A leucine flanked by lysines stood out on the binding face of the target, MazG nucleotide pyrophosphohydrolase, as a greasy spot in charged surroundings. Farther along the same helix, the surface turned acidic. All the structures here were modelled, and every binding outcome was computed from them rather than measured.

Target sequence: MEKLIKQIKQWADDKGILAKATPTKQALKTLEECTELLTAIADDDGTEIKDAIGDIVVTLIIQCEMQNLNFIDCVQSAYDVISKRTGKMINGQFVKDK

Starting minibinder, 85 residues: MREMYFKIMEYLQFLYNLTKSPKVKKVIGIVIGMASYFFEENSAKMSEDEMEEFVEVLIRIAKRLERLMNRHGDKLSINIDQYLN

Computed backbone of the complex, before any changes:
Amino acid sequence: MEKLIKQIKQWADDKGILAKATPTKQALKTLEECTELLTAIADDDGTEIKDAIGDIVVTLIIQCEMQNLNFIDCVQSAYDVISKRTGKMINGQFVKDK
Amino acid sequence: MREMYFKIMEYLQFLYNLTKSPKVKKVIGIVIGMASYFFEENSAKMSEDEMEEFVEVLIRIAKRLERLMNRHGDKLSINIDQYLN
């Protein structure tokens, strides 16, 4: 995974993407790719869904590089938050411990 | 570019009202909601270049929605390029 992330960053740098975009313009690419996922789901097109998911992740890796963030650290941070949302199924409801 | 944004949103509403497919209608509704929220929260802070990119992204999204509608049986007599002229 880390090798692929490094390759994607190198590709974005080689294409001049990091020099030409702003954080807002890059986020708009992610918005566009999310719309592609929505249309793929409506079409029930498994290949298009797979491609849209990959494209979304690529835009996020580029976003991180643009803003001097580590992609894996961002994902780890999100997981640390959701993993602390412990709870139990009580009477058919998820009850958060806090 | 702000005028162009409002014309695009008008066209998306037209597509929303036109489609006979519940799946397509749901997608268009989500796009309208996301685009309007983004515009309301950010348009005052955006550079002219960023606003142009937003409009261009929305035009590409509209074209994708047209293709989705055609695949789901809707008949379109106009497209986004004609509507914006």

That leucine was the target's Leu28, between Lys25 and Lys29, and the acidic stretch ran through Glu32, Glu36 and Asp43. The binder's second helix laid Val27, Ile30, Met34 and Phe38 against the target's leucines. Its third helix offered Asp49 and Glu53 to the lysines, and Arg60, Arg64 and Arg71 to the acids. Each trial modified the running best, initially this design.

The first trial examined V57A+I61L, and the result was a large loss in predicted binding. In the binder's third helix, Val57 had rested on target Glu32 and Ile61 on target Thr35. The variant could not be placed reliably, but shrinking one side chain and reshaping the other may have spoiled the central fit.

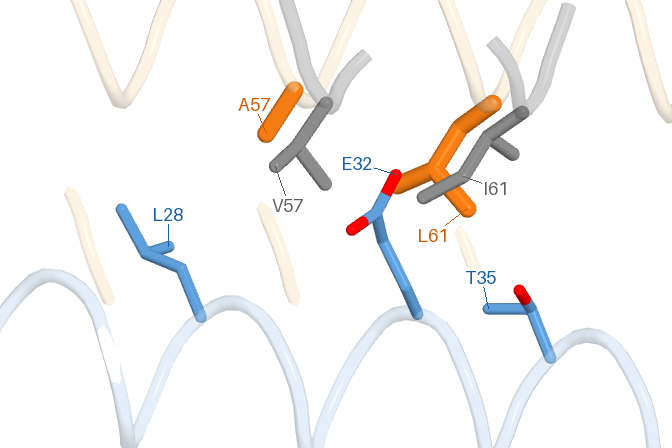
I61L and V57A near target Leu28, Glu32 and Thr35, with old side chains gray, new ones orange and target residues blue. Each close-up shows one of several predicted models, with close polar atoms joined by dashes; the text follows the consensus of the predictions, so the two can differ.

In V27I+M34Q+E50R, predicted recognition of the target was far poorer. Binder Val27 and Met34 had covered target Leu38 and Leu31, while Glu50 had hydrogen-bonded to target Thr22 beside Lys25. No dependable complex emerged. A polar glutamine against leucine and an arginine near lysine were both plausible liabilities.

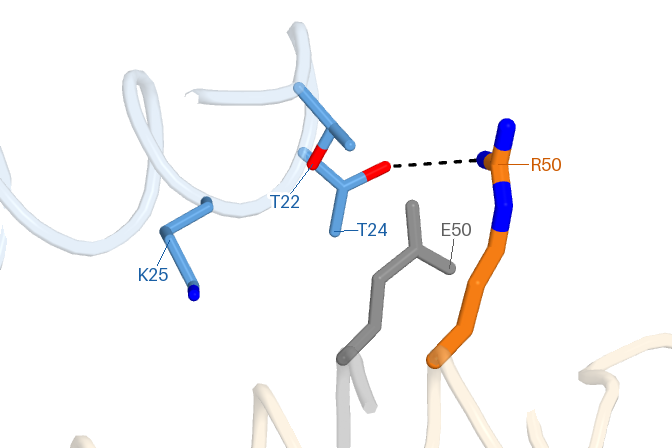
E50R with target Thr22, Thr24 and Lys25.

For E53F+L68K, the prediction was a looser binder. Phe53 lay against target Lys25, Leu28 and Lys29, giving up the glutamate's salt bridge to Lys29. Binder Leu68 had touched target Thr39 and Ala42; lysine left Ala42 and paired with Asp43 and Glu48. Binder Arg64 also lost target Thr39. New salt bridges were evidently no guarantee of a gain.

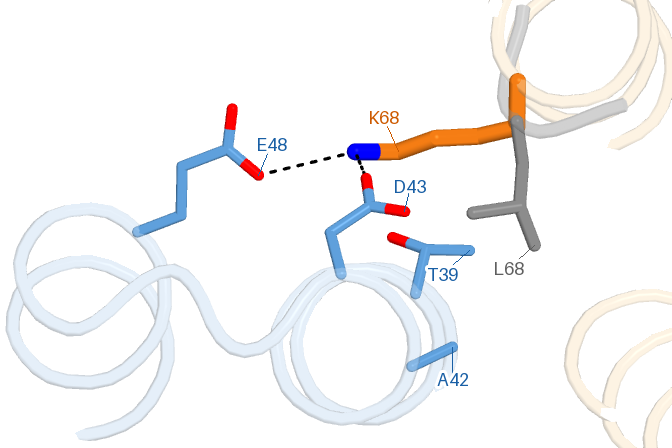
L68K with target Thr39, Ala42, Asp43 and Glu48.

The takeaway for R71I was that predicted binding deteriorated sharply. Arg71, late in the binder's third helix, had formed a salt bridge with target Asp43, and the variant had no trustworthy placement. Isoleucine lacks both the charge and the reach, which suggested that this pairing anchored one end of the interface.

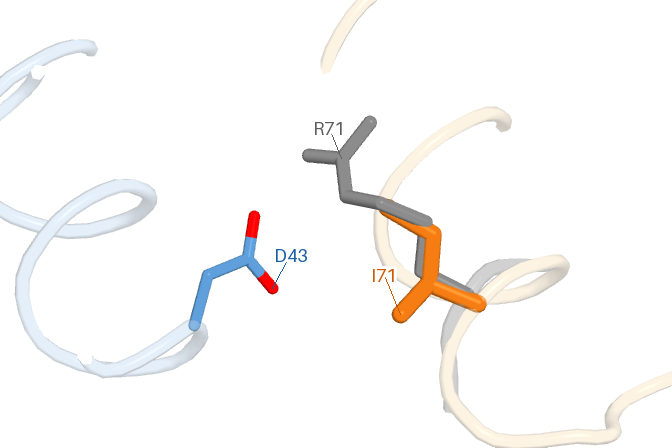
R71I with target Asp43.

The modelled grip of V27A+L68F was much looser than before. Binder Ala27 only grazed target Leu38, where valine had packed. Phe68 kept target Thr39 and Ala42 and added Asp43, but binder His72 lost its hydrogen bond to the Ala42 backbone. Either the thinner packing or the bulky ring could have been responsible.

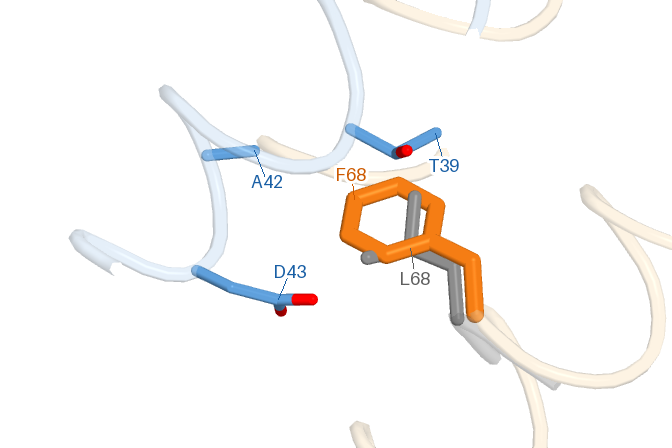
L68F with target Thr39, Ala42 and Asp43.

When V27A+V31S was examined, the result was a predicted gain, and it became the running best. Here binder Ala27 still packed against target Leu38, while Ser31 brushed Thr35, as valine had, and also Leu38. Elsewhere on the second helix, Lys23 reached target Ala42, Met34 reached Cys34 and Phe38 reached Thr24. The smaller side chains may together have let this helix settle closer. Binder His72 again lost its backbone bond, so that loss alone seemed not to explain the preceding trial, and suspicion there shifted toward Phe68.

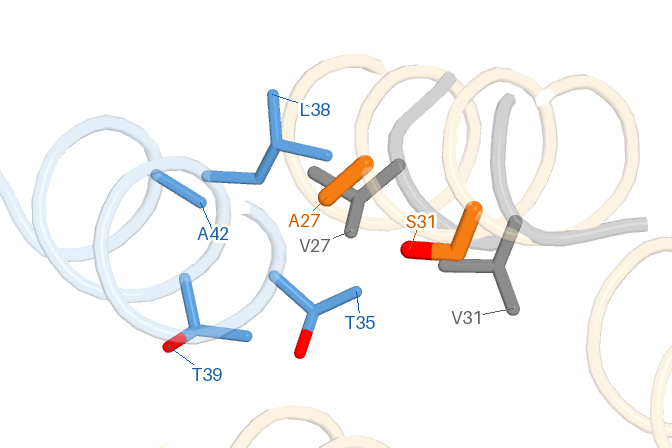
V27A and V31S with target Thr35, Leu38, Thr39 and Ala42.

In D49Y+E53W, computed recognition was far poorer than in the new running best. Binder Asp49 and Glu53 had paired with target Lys25 and Lys29. No reliable arrangement was found, perhaps because exchanging both acids for large rings removed charge complementarity while crowding the start of the third helix.

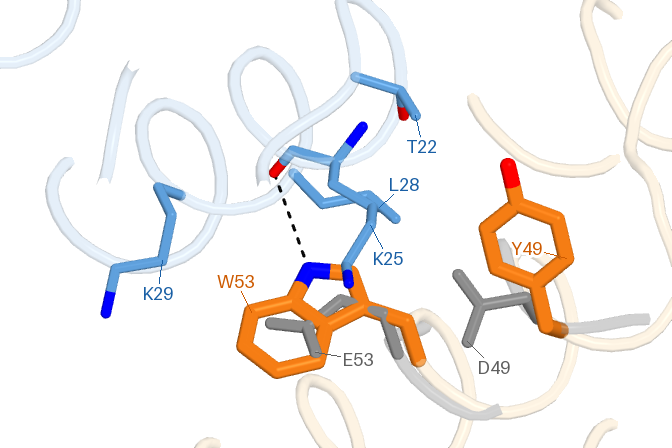
E53W and D49Y with target Thr22, Lys25, Leu28 and Lys29.

K23E+D49P+E50D was predicted to be a much looser binder. Binder Lys23 had touched target Ala42, Asp49 had paired with Lys25, and Glu50 had bonded to Thr22. The new contacts could not be established. Proline cannot form a salt bridge, and the shorter Asp50 might have fallen short of the threonine, but no substitution was isolated.

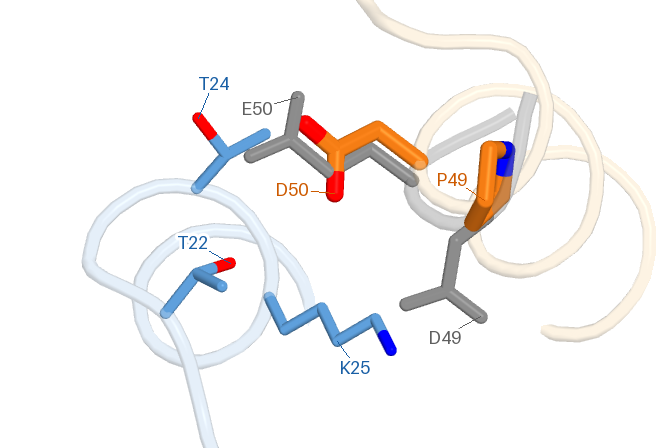
E50D and D49P with target Thr22, Thr24 and Lys25.

For A27F+F38L+R60H, the upshot was a steep deterioration in expected binding. Binder Phe38 had spread across target Thr24, Ala27, Leu28 and Leu31, the binder's own Ala27 had met target Leu38, and Arg60 had paired with target Glu32. Without a credible complex, crowding at position 27, reduced coverage at 38 and lost charge at 60 all remained possible causes.

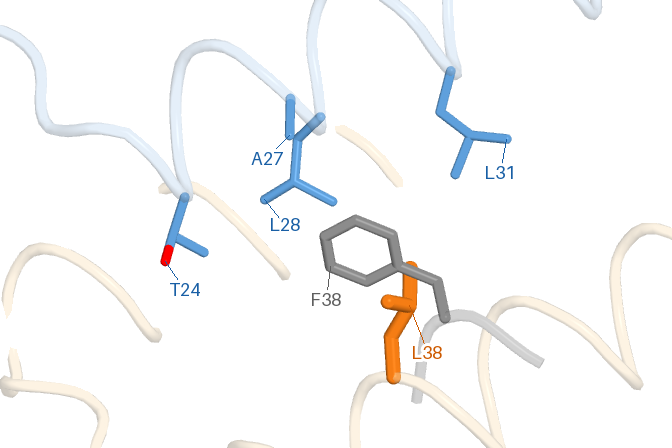
F38L with target Thr24, Ala27, Leu28 and Leu31.

The predicted grip of R60Y was far looser than before. Tyrosine still touched target Glu32 and hydrogen-bonded to Glu36, but the arginine's salt bridge to Glu32 was gone. Binder Ala27 also lost target Leu38, Phe38 lost Leu31, and Glu53 lost its pairing with Lys29. A neutral ring apparently served this acidic patch poorly and disturbed distant packing.

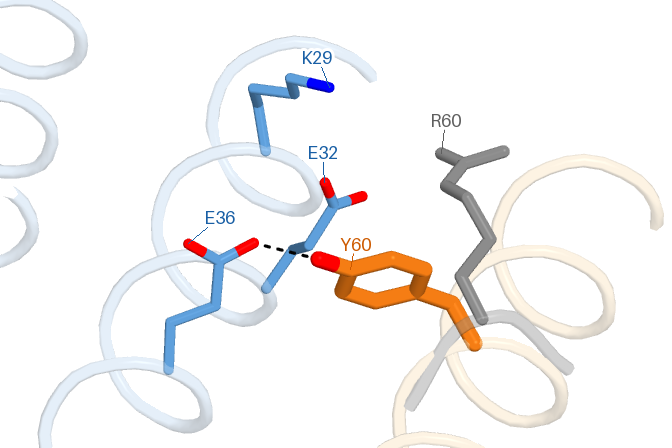
R60Y with target Lys29, Glu32 and Glu36.

Testing F38W gave a large loss in computed binding. No convincing placement preserved the fit of binder Phe38 against target Thr24, Ala27, Leu28 and Leu31. Since tryptophan is also aromatic, the likely problem was the size or shape of its ring.

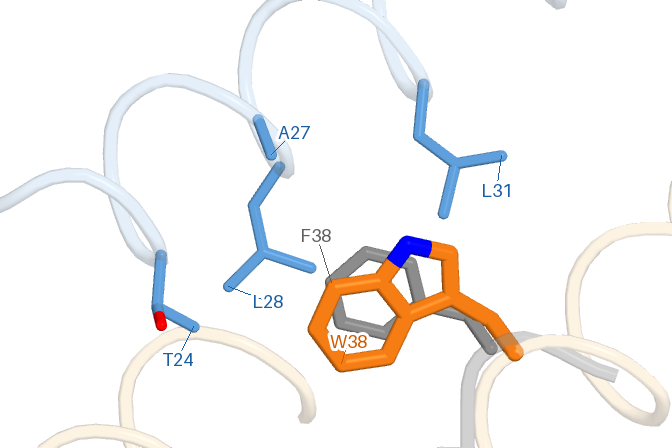
F38W with target Thr24, Ala27, Leu28 and Leu31.

With E53F alone, predicted recognition improved, and the substitution was carried forward. Binder Glu53 had touched target Lys25 and Leu28 and formed a salt bridge with Lys29. Phenylalanine packed against all of them, and binder Ile61 gained contact with target Glu32. Lysine has a long hydrocarbon stem, so these stems and the leucine probably made a good bed for a ring. This cast doubt on L68K in the earlier pairing, although the background had since changed.

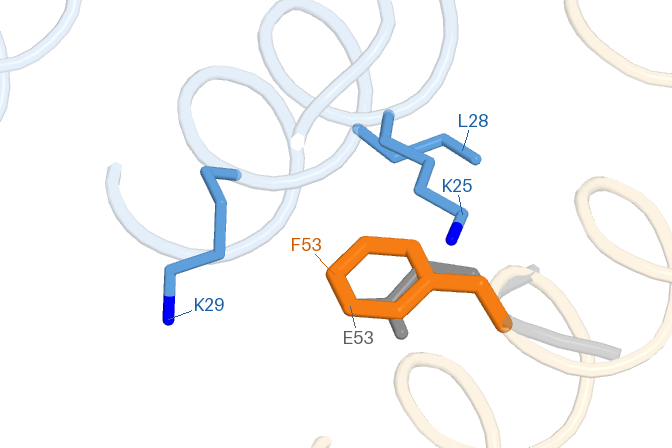
E53F with target Lys25, Leu28 and Lys29.

Predicted affinity for L12I+S36R+Y37S showed an improvement, making this the running best. Position 12 lay in the binder's first helix, and 36 and 37 in its second. None touched the target steadily before or after, so the contacts did not explain the gain, and the credit belonged to the set.

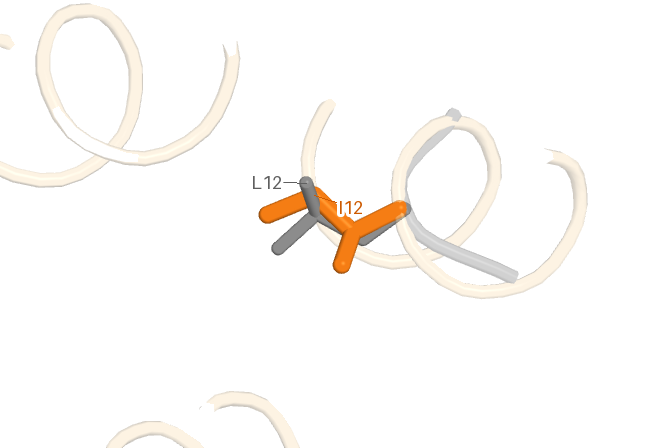
L12I, with no target residue near enough to be drawn.

The takeaway for R60H+R64K was that modelled binding deteriorated. Binder His60 only skimmed target Glu32, where arginine had made a salt bridge. Lys64 kept the bridge to target Glu36 but lost the arginine's packing on Glu36 and Thr39. Either change could have weakened the hold on the acidic stretch.

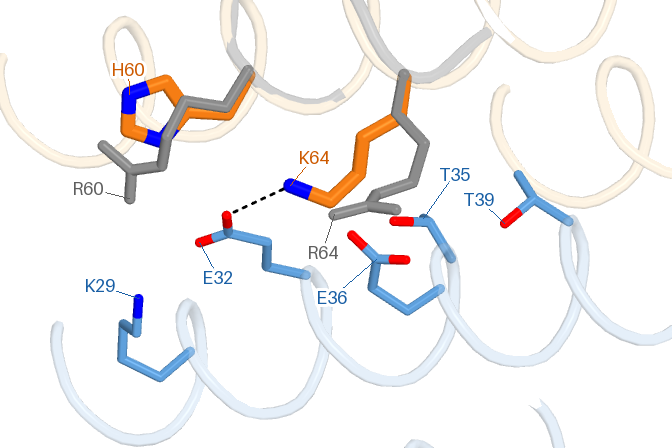
R64K and R60H with target Lys29, Glu32, Thr35, Glu36 and Thr39.

The expected grip of S31I+F53E+R64I was much looser than before. The substitutions enlarged binder Ser31 beside target Thr35 and Leu38, withdrew the ring from target Leu28, and removed the charge facing Glu36. The complex could not be modelled with confidence; undoing the favorable Phe53 probably contributed.

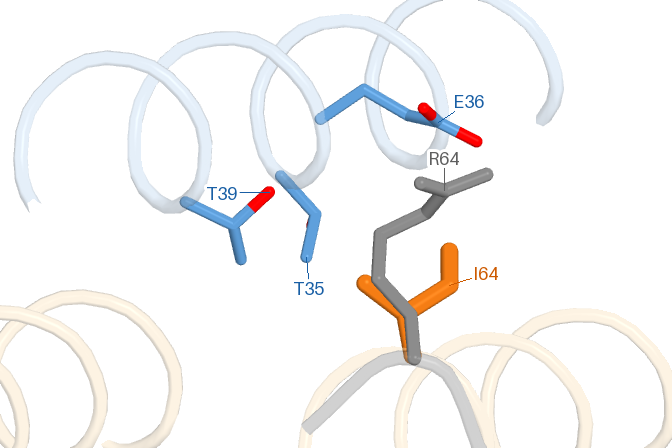
R64I with target Thr35, Glu36 and Thr39.

Computed affinity for R60W showed a steep decline. Tryptophan gave up the salt bridge to target Glu32 and found no lasting contact, while binder Val57 lost Glu32 and Phe38 lost target Leu31. Arginine's attraction to Glu32 seemed to outweigh its closeness to the like-charged target Lys29.

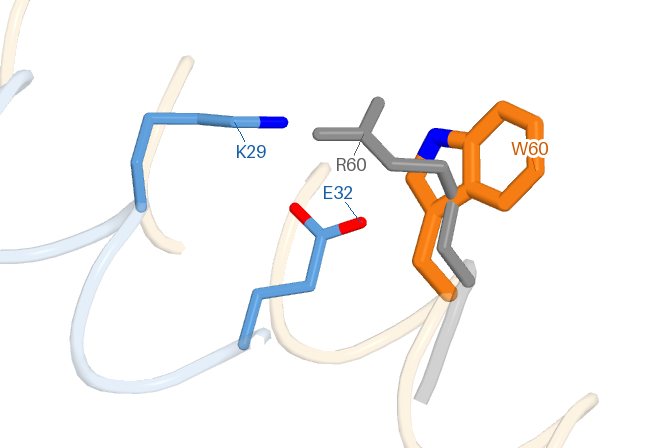
R60W with target Lys29 and Glu32.

When L65E was examined, the result was predicted parity, and the running best was kept. Both leucine and glutamate at this third-helix position merely grazed target Thr39, which suggested a tolerant edge of the interface. Binder Met34 lost target Cys34 at no evident cost.

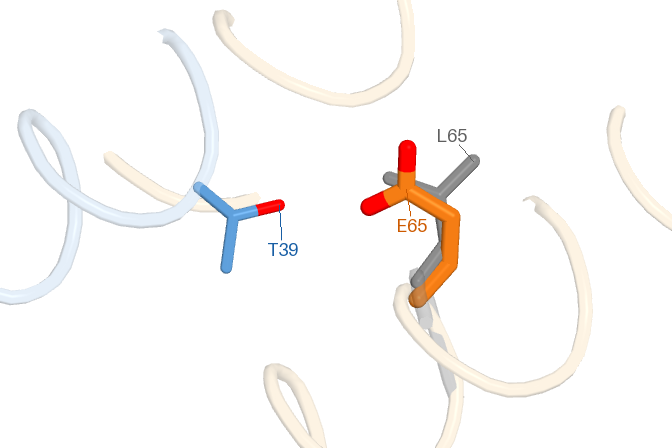
L65E with target Thr39.

In S31I, predicted recognition was about equal to that of the running best, and serine stayed. Isoleucine turned light contact with target Thr35 and Leu38 into real packing, but binder Ala27 lost Leu38 and Met34 lost target Cys34, possibly an even trade. Position 31 thus did not have to be small, and the earlier loss with S31I+F53E+R64I more likely came from the other substitutions.

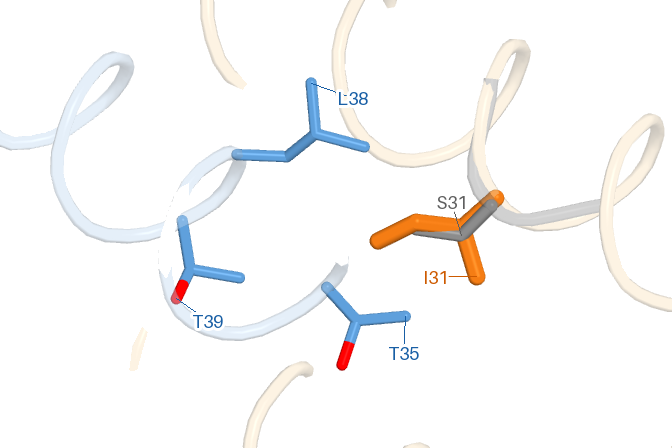
S31I with target Thr35, Leu38 and Thr39.

F53E+R64Y+N70K was predicted to be a far looser binder. Glu53 regained its salt bridge to target Lys29 at the expense of the ring's packing. Tyr64 touched and hydrogen-bonded to target Glu32 and Glu36, but lacked the arginine's salt bridge and its contact with Thr39. Binder position 70 had no steady contact with either side chain. The restored salt bridge and new hydrogen bonds apparently could not replace the ring at 53 and the charge at 64.

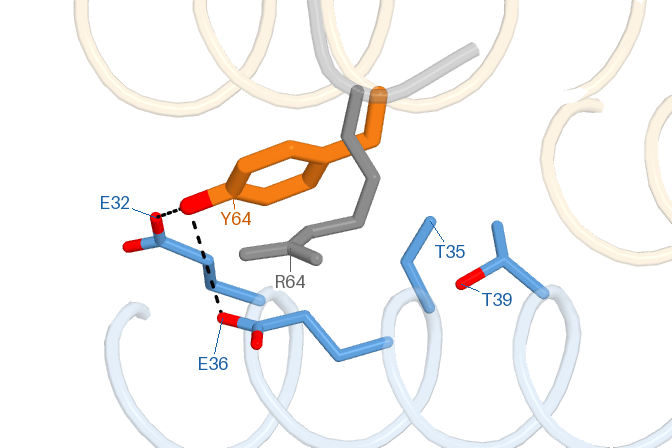
R64Y with target Glu32, Thr35, Glu36 and Thr39.

The best design overall carried L12I+V27A+V31S+S36R+Y37S+E53F. It was predicted to bind far better than the start, with a confidently modelled interface.

Final sequence: MREMYFKIMEYIQFLYNLTKSPKVKKAIGISIGMARSFFEENSAKMSEDEMEFFVEVLIRIAKRLERLMNRHGDKLSINIDQYLN

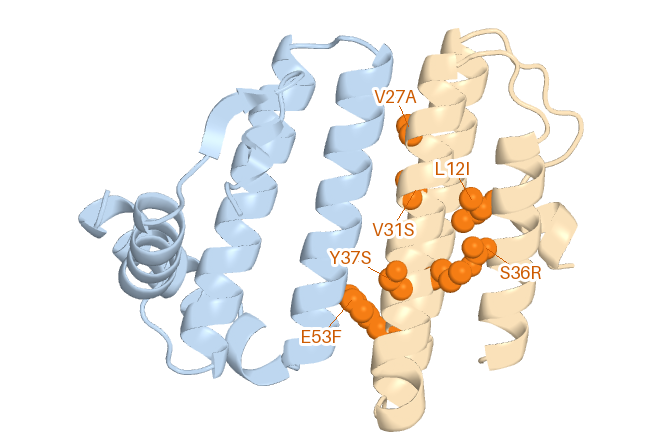
The whole final complex, with the target pale blue, the binder pale orange and side chains that differ from the start shown as orange spheres.

The predictions favored a binder that covered the target's leucines and matched its acids. Around target Leu28, that meant phenylalanine at binder positions 38 and 53, alongside the unvaried Phe54. Along the acidic stretch, it meant arginines at 60, 64 and 71, facing target Glu32, Glu36 and Asp43. Binder Ala27 and Ser31 were favored as a pair, although 31 also accepted isoleucine. Acidic Asp49 and Glu50 and nonpolar Met34, Val57, Ile61 and Leu68 seemed best retained, though they were changed only in combinations. The predictions argued against enlarging binder Phe38 to tryptophan, putting rings or branched hydrocarbons in place of the interface arginines, and assuming that an added salt bridge would repay lost packing.